The starting design is a helical minibinder of 83 residues, directed at a KOW domain-containing protein from Caudoviricetes.

Target: MNPLDITKSDIGKTLRIETKVKSKPIRGKIVEVINHTSYVRVELATGFATRGMMLTADNDVSFED

Starting binder: MSAEEKLPEIFAELLKEAPAVRAEGASRAAARRVIDRLGRRFGFSPDHKRRLTDAFLALAKGEKGSQSDLLQTAYSVVEEINQ

Two binder helices make the interface. From helix 1, Leu7, Pro8 and Phe11 settle around target Tyr39 and its loop. From helix 4, Ser66, Gln67 and Ser68 hydrogen-bond through backbone to target Asp58, while Leu71 and Tyr75 cover target Met54. Nothing here has been assayed: all structures and effects on binding are computed. Each mutant is compared with the template, the best design up to that point.

## F11I

Binder Phe11 lies against target Ser38, Tyr39 and Thr56. With isoleucine there, predicted engagement is greatly reduced. No reliable pose emerges, perhaps because a β-branched side chain fits poorly where a flat ring lay.

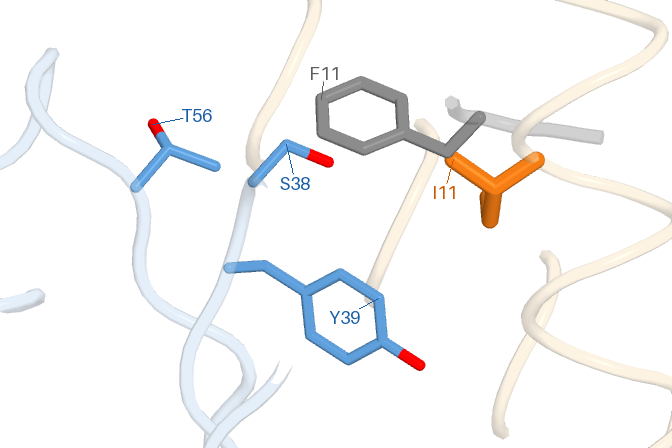
F11I beside target Ser38, Tyr39 and Thr56, with the old side chain gray, the new one orange and target residues blue. Throughout, dashed lines are the polar contacts of just the one model drawn; a bond that most other predictions lack is treated as absent in the text.

## G65W

Gly65, in the binder loop before helix 4, only grazes target Asp58. Computed binding for G65W is much tighter, and this mutant becomes the template. The indole rests on target Thr19 and Lys20, and the added buried surface probably outweighs the loss of binder Ser68's hydrogen bonds to target Thr56 and Asn59.

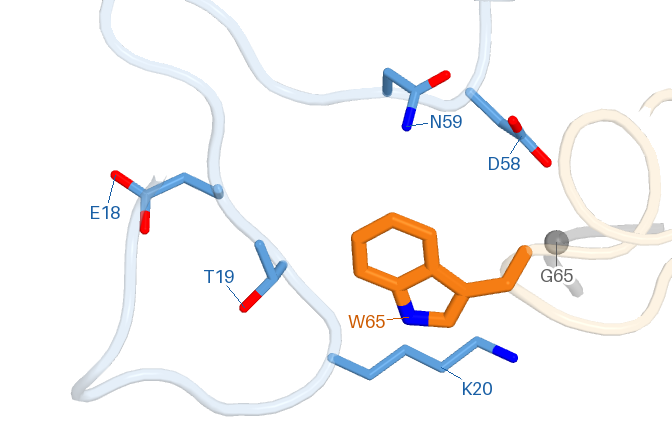
G65W with target Thr19, Lys20, Asp58 and Asn59.

## F11L and D69W

Leucine replaces the binder's Phe11 ring, and tryptophan replaces Asp69, which forms a salt bridge with target Lys20. This mutant is likely a far looser binder than the template. It has no dependable pose, and either substitution could be responsible.

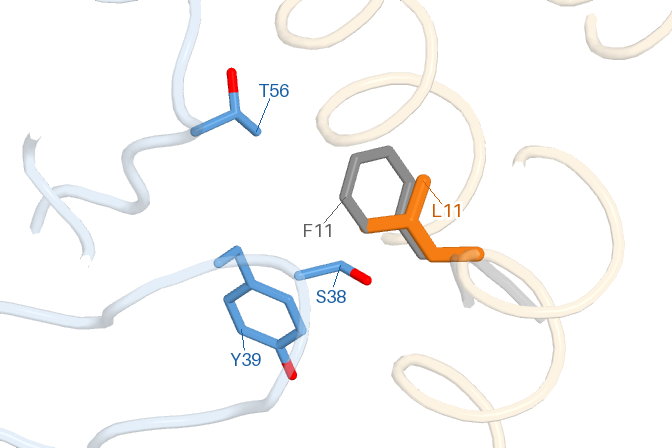
F11L with target Ser38, Tyr39 and Thr56.

## L15G

Binder Leu15 just brushes target Ser38. Engineered into the template, L15G loosens predicted binding. Glycine makes no lasting target contact, but with so little contact to lose, a less stable helix 1 may be the larger cost.

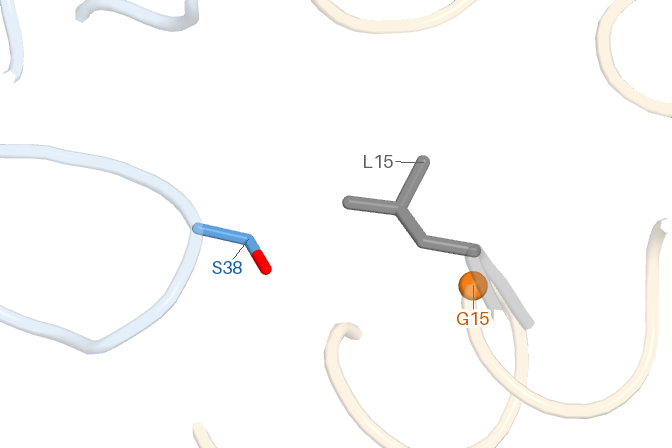
L15G near target Ser38.

## L71I

Binder Leu71 sits among target Tyr39, Met54 and Thr56. Isoleucine here is a probable impairment to binding. It touches the same residues, so the contacts leave this unexplained; branching nearer the backbone may spoil the fit.

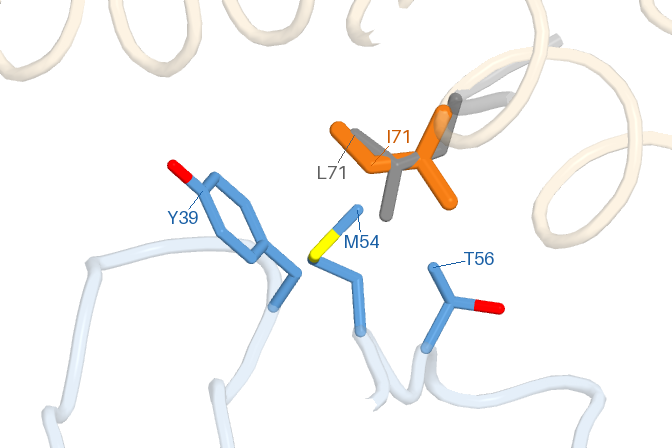
L71I among target Tyr39, Met54 and Thr56.

## F11N and L71V

These substitutions change two binder residues that share target Tyr39 and Thr56. Bearing both, the binder is expected to hold much less strongly. Asn11 hydrogen-bonds to target Ser38, and binder Ser68, Gln72 and Tyr75 gain hydrogen bonds too. However, neither new residue reaches Thr56, and binder Pro8 leaves Tyr39. Polar gains apparently fail to repay the lost packing, though the two substitutions cannot be judged separately.

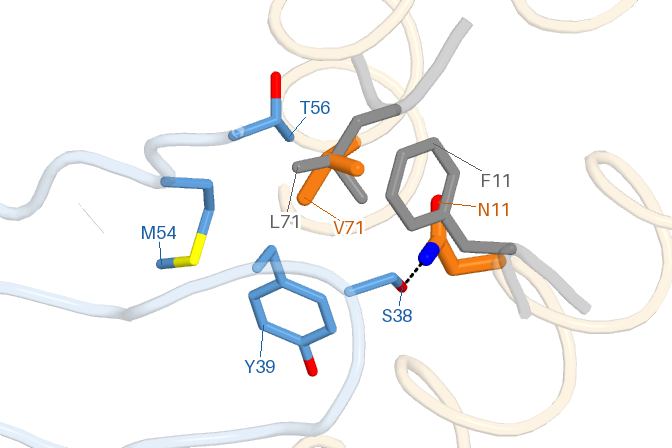
F11N and L71V with target Ser38, Tyr39, Met54 and Thr56.

## W65H and S66N

Binder Trp65 covers target Thr19 and Lys20, and Ser66 has a backbone hydrogen bond to target Asp58. The pair sharply reduces modelled engagement. Asn66 keeps that bond and binder Ser68 gains others, but His65 reaches only Lys20. The smaller ring is the natural suspect, although Asn66 may contribute.

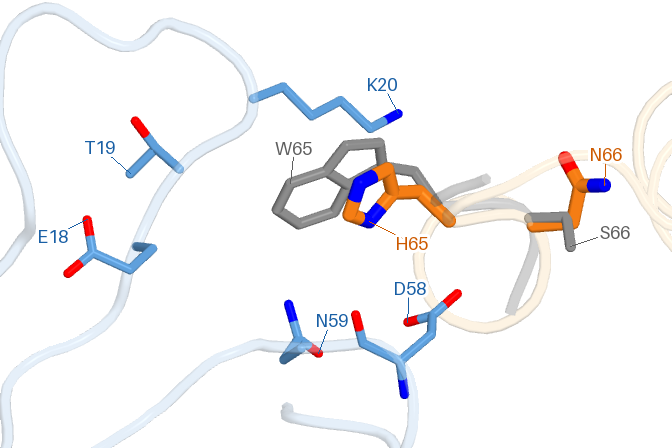
W65H and S66N with target Thr19, Lys20, Asp58 and Asn59.

## F11K

Lysine takes the place of binder Phe11 against target Ser38, Tyr39 and Thr56. Computed binding is far weaker, and the model finds no convincing pose. A flexible, charged side chain is plausibly costly to bury here.

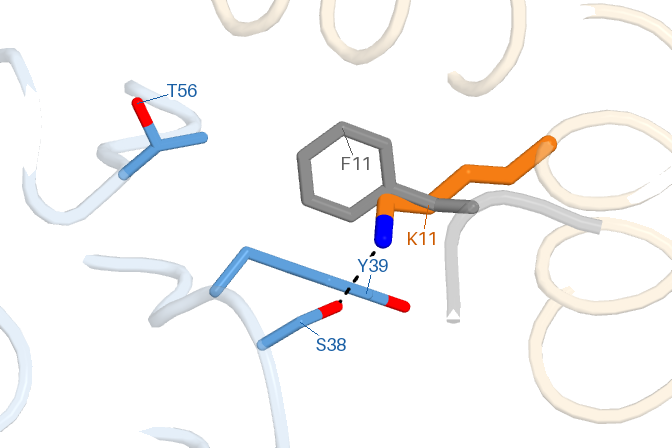
F11K with target Ser38, Tyr39 and Thr56.

## F11L

Leucine now replaces binder Phe11 on its own, at the same target patch. The mutant likely binds much more loosely than the template. Leu11 retains target Ser38 and Tyr39 but misses Thr56, suggesting that hydrophobicity alone cannot stand in for the ring. This substitution could by itself account for the result with D69W.

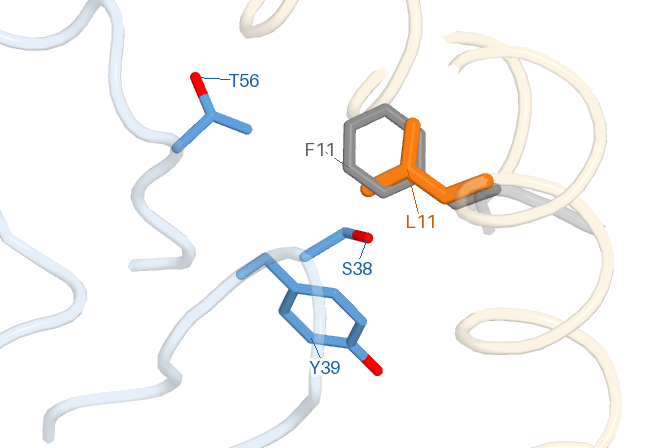
F11L with target Ser38, Tyr39 and Thr56.

## W65T

Threonine replaces the binder indole lying on target Thr19 and Lys20. The substitution loosens predicted binding considerably. Thr65 merely skims target Lys20 and Asp58, which supports the idea that this position needs a broad side chain.

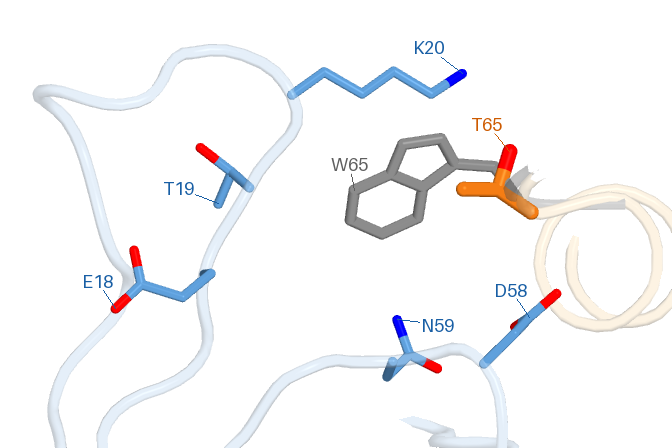
W65T with target Thr19, Lys20, Asp58 and Asn59.

## S68T

Binder Ser68 is linked to target Asp58 by a backbone hydrogen bond. For binding, S68T is probably a wash, and serine stays. Thr68 bonds to target Thr56 and Asn59 instead, seemingly an even exchange.

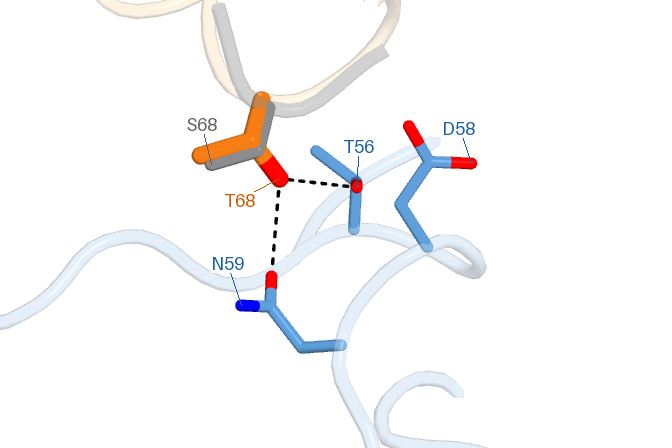
S68T with target Thr56, Asp58 and Asn59.

## P8K

Binder Pro8 nestles against target His36 and Tyr39. With lysine there, the binder is predicted to bind less strongly. Lys8 keeps both contacts and binder Glu4 gains a hydrogen bond to His36, so the contacts offer no explanation. A long, positive side chain may simply suit this spot poorly.

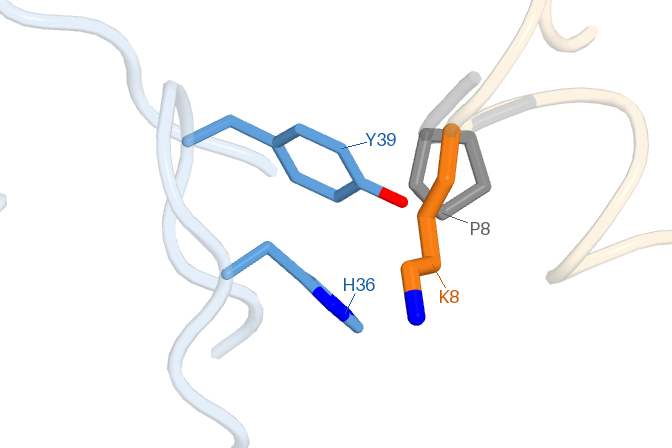
P8K with target His36 and Tyr39.

## F11M

Methionine replaces binder Phe11 over target Ser38, Tyr39 and Thr56. Predicted engagement falls below the template's. Met11 touches only Tyr39. Its flexibility may explain why it costs less than isoleucine or leucine, but it leaves part of the ring's footprint bare.

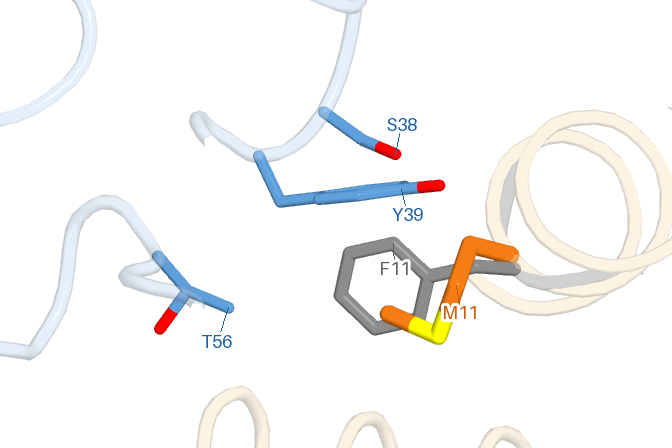
F11M with target Ser38, Tyr39 and Thr56.

## F11H

Histidine is next in place of binder Phe11, facing the same three target residues. Computed binding is tighter, and F11H joins G65W in the template. His11 gives up target Tyr39 and Thr56 but both contacts and hydrogen-bonds to Ser38. Binder Ala12 now meets target Thr37, and Ser68 regains its bonds to target Thr56 and Asn59. The imidazole probably suits this hydroxyl-rich loop by being both flat and polar.

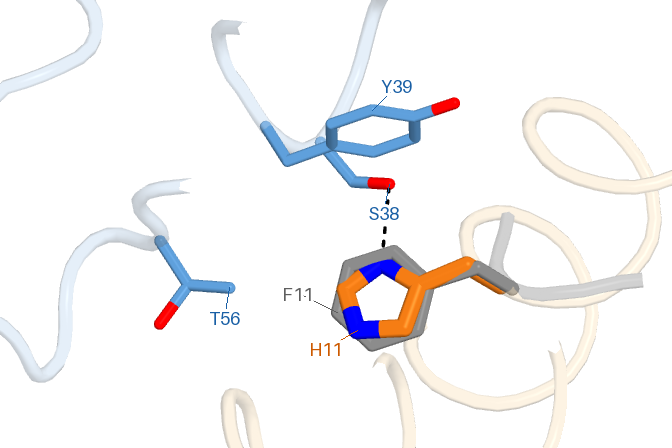
F11H with target Ser38, Tyr39 and Thr56.

## P8A and N82H

Binder Pro8 touches target His36 and Tyr39, while Asn82, at the end of helix 4, has no stable target contact. The double mutant is likely a tighter binder, and both substitutions enter the template. Ala8 keeps proline's partners, and His82 stays clear of the target. Binder Glu4 now leans on and hydrogen-bonds to His36 and forms a salt bridge with target Arg41, while Ser68 loses its two regained bonds. Removing proline may let helix 1 settle differently, but neither substitution is tested alone.

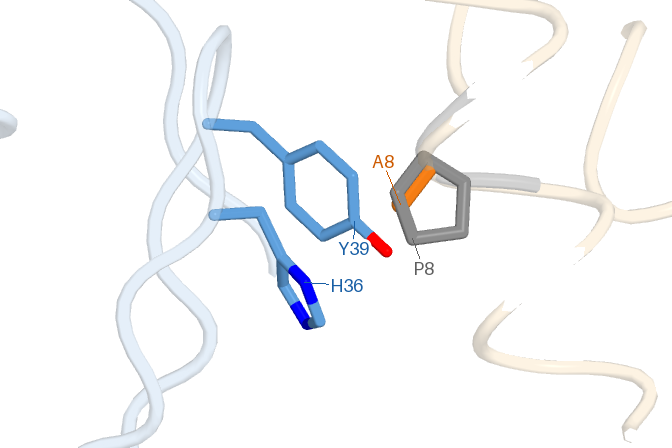
P8A with target His36 and Tyr39.

## Q67N

Binder Gln67 lies along target Thr56 and Asp58, with a backbone hydrogen bond to the latter. Introduced into the template, Q67N greatly loosens modelled binding. Asn67 keeps these contacts, but binder Ala12 loses target Thr37 and its backbone bond to Ser38. The shorter side chain may shift the whole binder, a cost that new target contacts from Leu15 and Ser68 do not offset.

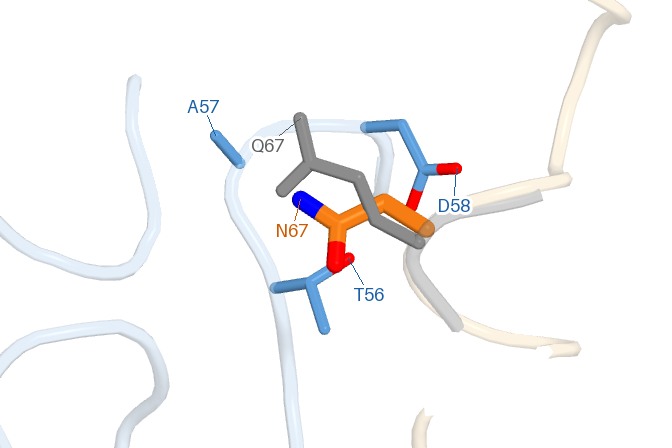
Q67N with target Thr56, Ala57 and Asp58.

## L71Y

Tyrosine replaces binder Leu71 amid target Tyr39, Met54 and Thr56. This is a probable severe impairment to binding, with no credible pose. The ring may be too bulky for a site that seems selective about shape.

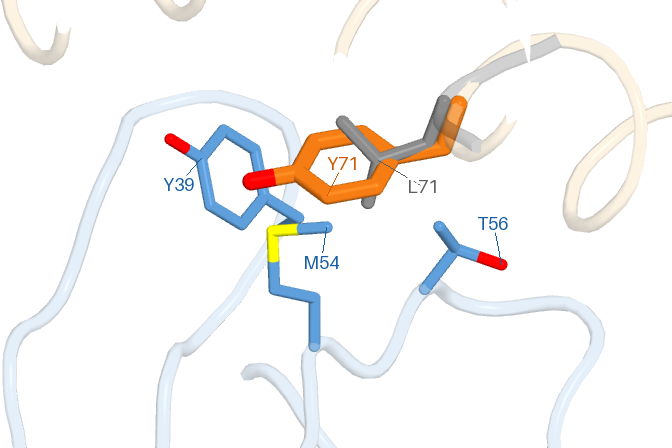
L71Y laid onto the template's pose, with target Tyr39, Met54 and Thr56.

## E4G

Binder Glu4 engages target His36 and pairs with target Arg41. Bearing glycine there, the binder is expected to bind far less strongly. Gly4 scarcely reaches target Tyr39, and binder Ala12 loses its backbone bond to target Ser38. The carboxylate probably anchors this end of helix 1, although glycine may also fray the helix.

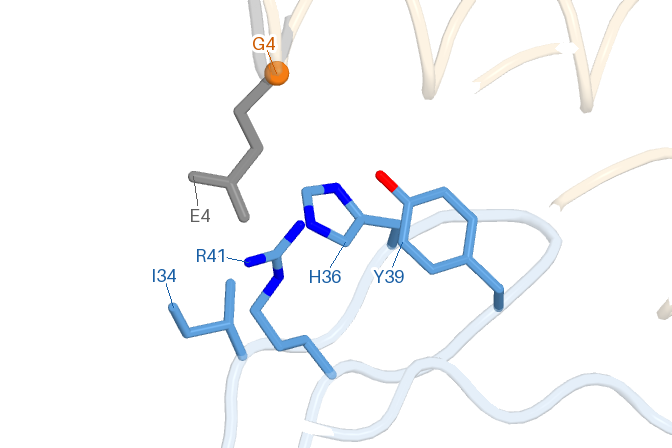
E4G with target Ile34, His36, Tyr39 and Arg41.

## E9A and Q67N

Binder Glu9 has no persistent target contact, whereas Gln67 rests on target Thr56 and Asp58. Together the substitutions strongly reduce predicted engagement. Ala9 remains out of contact and binder His11 picks up target Tyr39, but Ala12 again loses target Thr37 and Ser38. This resembles Q67N alone, which is probably the cause.

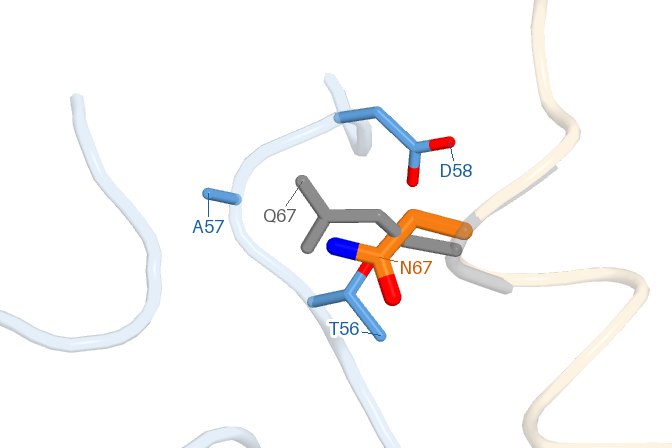
Q67N with target Thr56, Ala57 and Asp58.

## What the target wants

The best design carries P8A, F11H, G65W and N82H. Its interface is modelled with confidence, and its predicted binding is far better than that of the starting design.

Final binder: MSAEEKLAEIHAELLKEAPAVRAEGASRAAARRVIDRLGRRFGFSPDHKRRLTDAFLALAKGEKWSQSDLLQTAYSVVEEIHQ

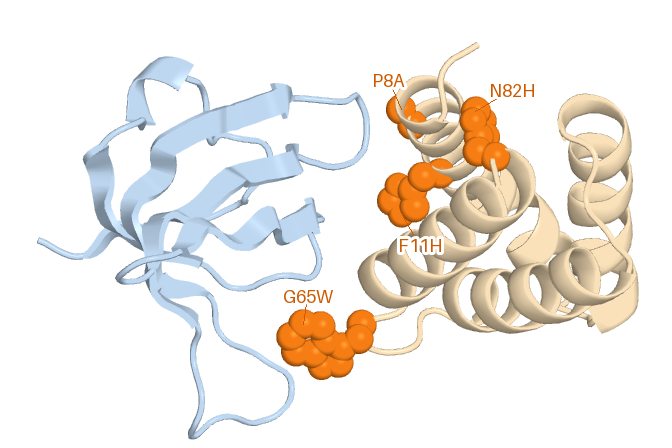
The final complex, with the target pale blue, the binder pale orange and side chains that differ from the start as orange spheres.

On helix 1, the predictions favor glutamate at binder position 4, facing target His36 and Arg41, and a flat ring at 11, preferably histidine, which can hydrogen-bond to target Ser38. A compact residue seems to suit position 8, though alanine's advantage is seen only alongside N82H. Leu7 and Ala12 complete the contact with this target loop.

Across the interface, they favor a large aromatic at binder position 65, covering target Thr19 and Lys20, glutamine at 67 and leucine at 71, against target Tyr39, Met54 and Thr56. Position 68 accepts serine or threonine. The final model also retains backbone bonds from binder residues 66 to 68 to target Asp58, the salt bridge from Asp69 to target Lys20, and Tyr75 on target Met54, though their individual worth is untested.

The predictions argue against glycine at binder positions 4 and 15, lysine at 8, aliphatic or lysine side chains at 11, small residues at 65, asparagine at 67, and isoleucine or tyrosine at 71. Extra hydrogen bonds appear to help little when they come at the expense of close packing.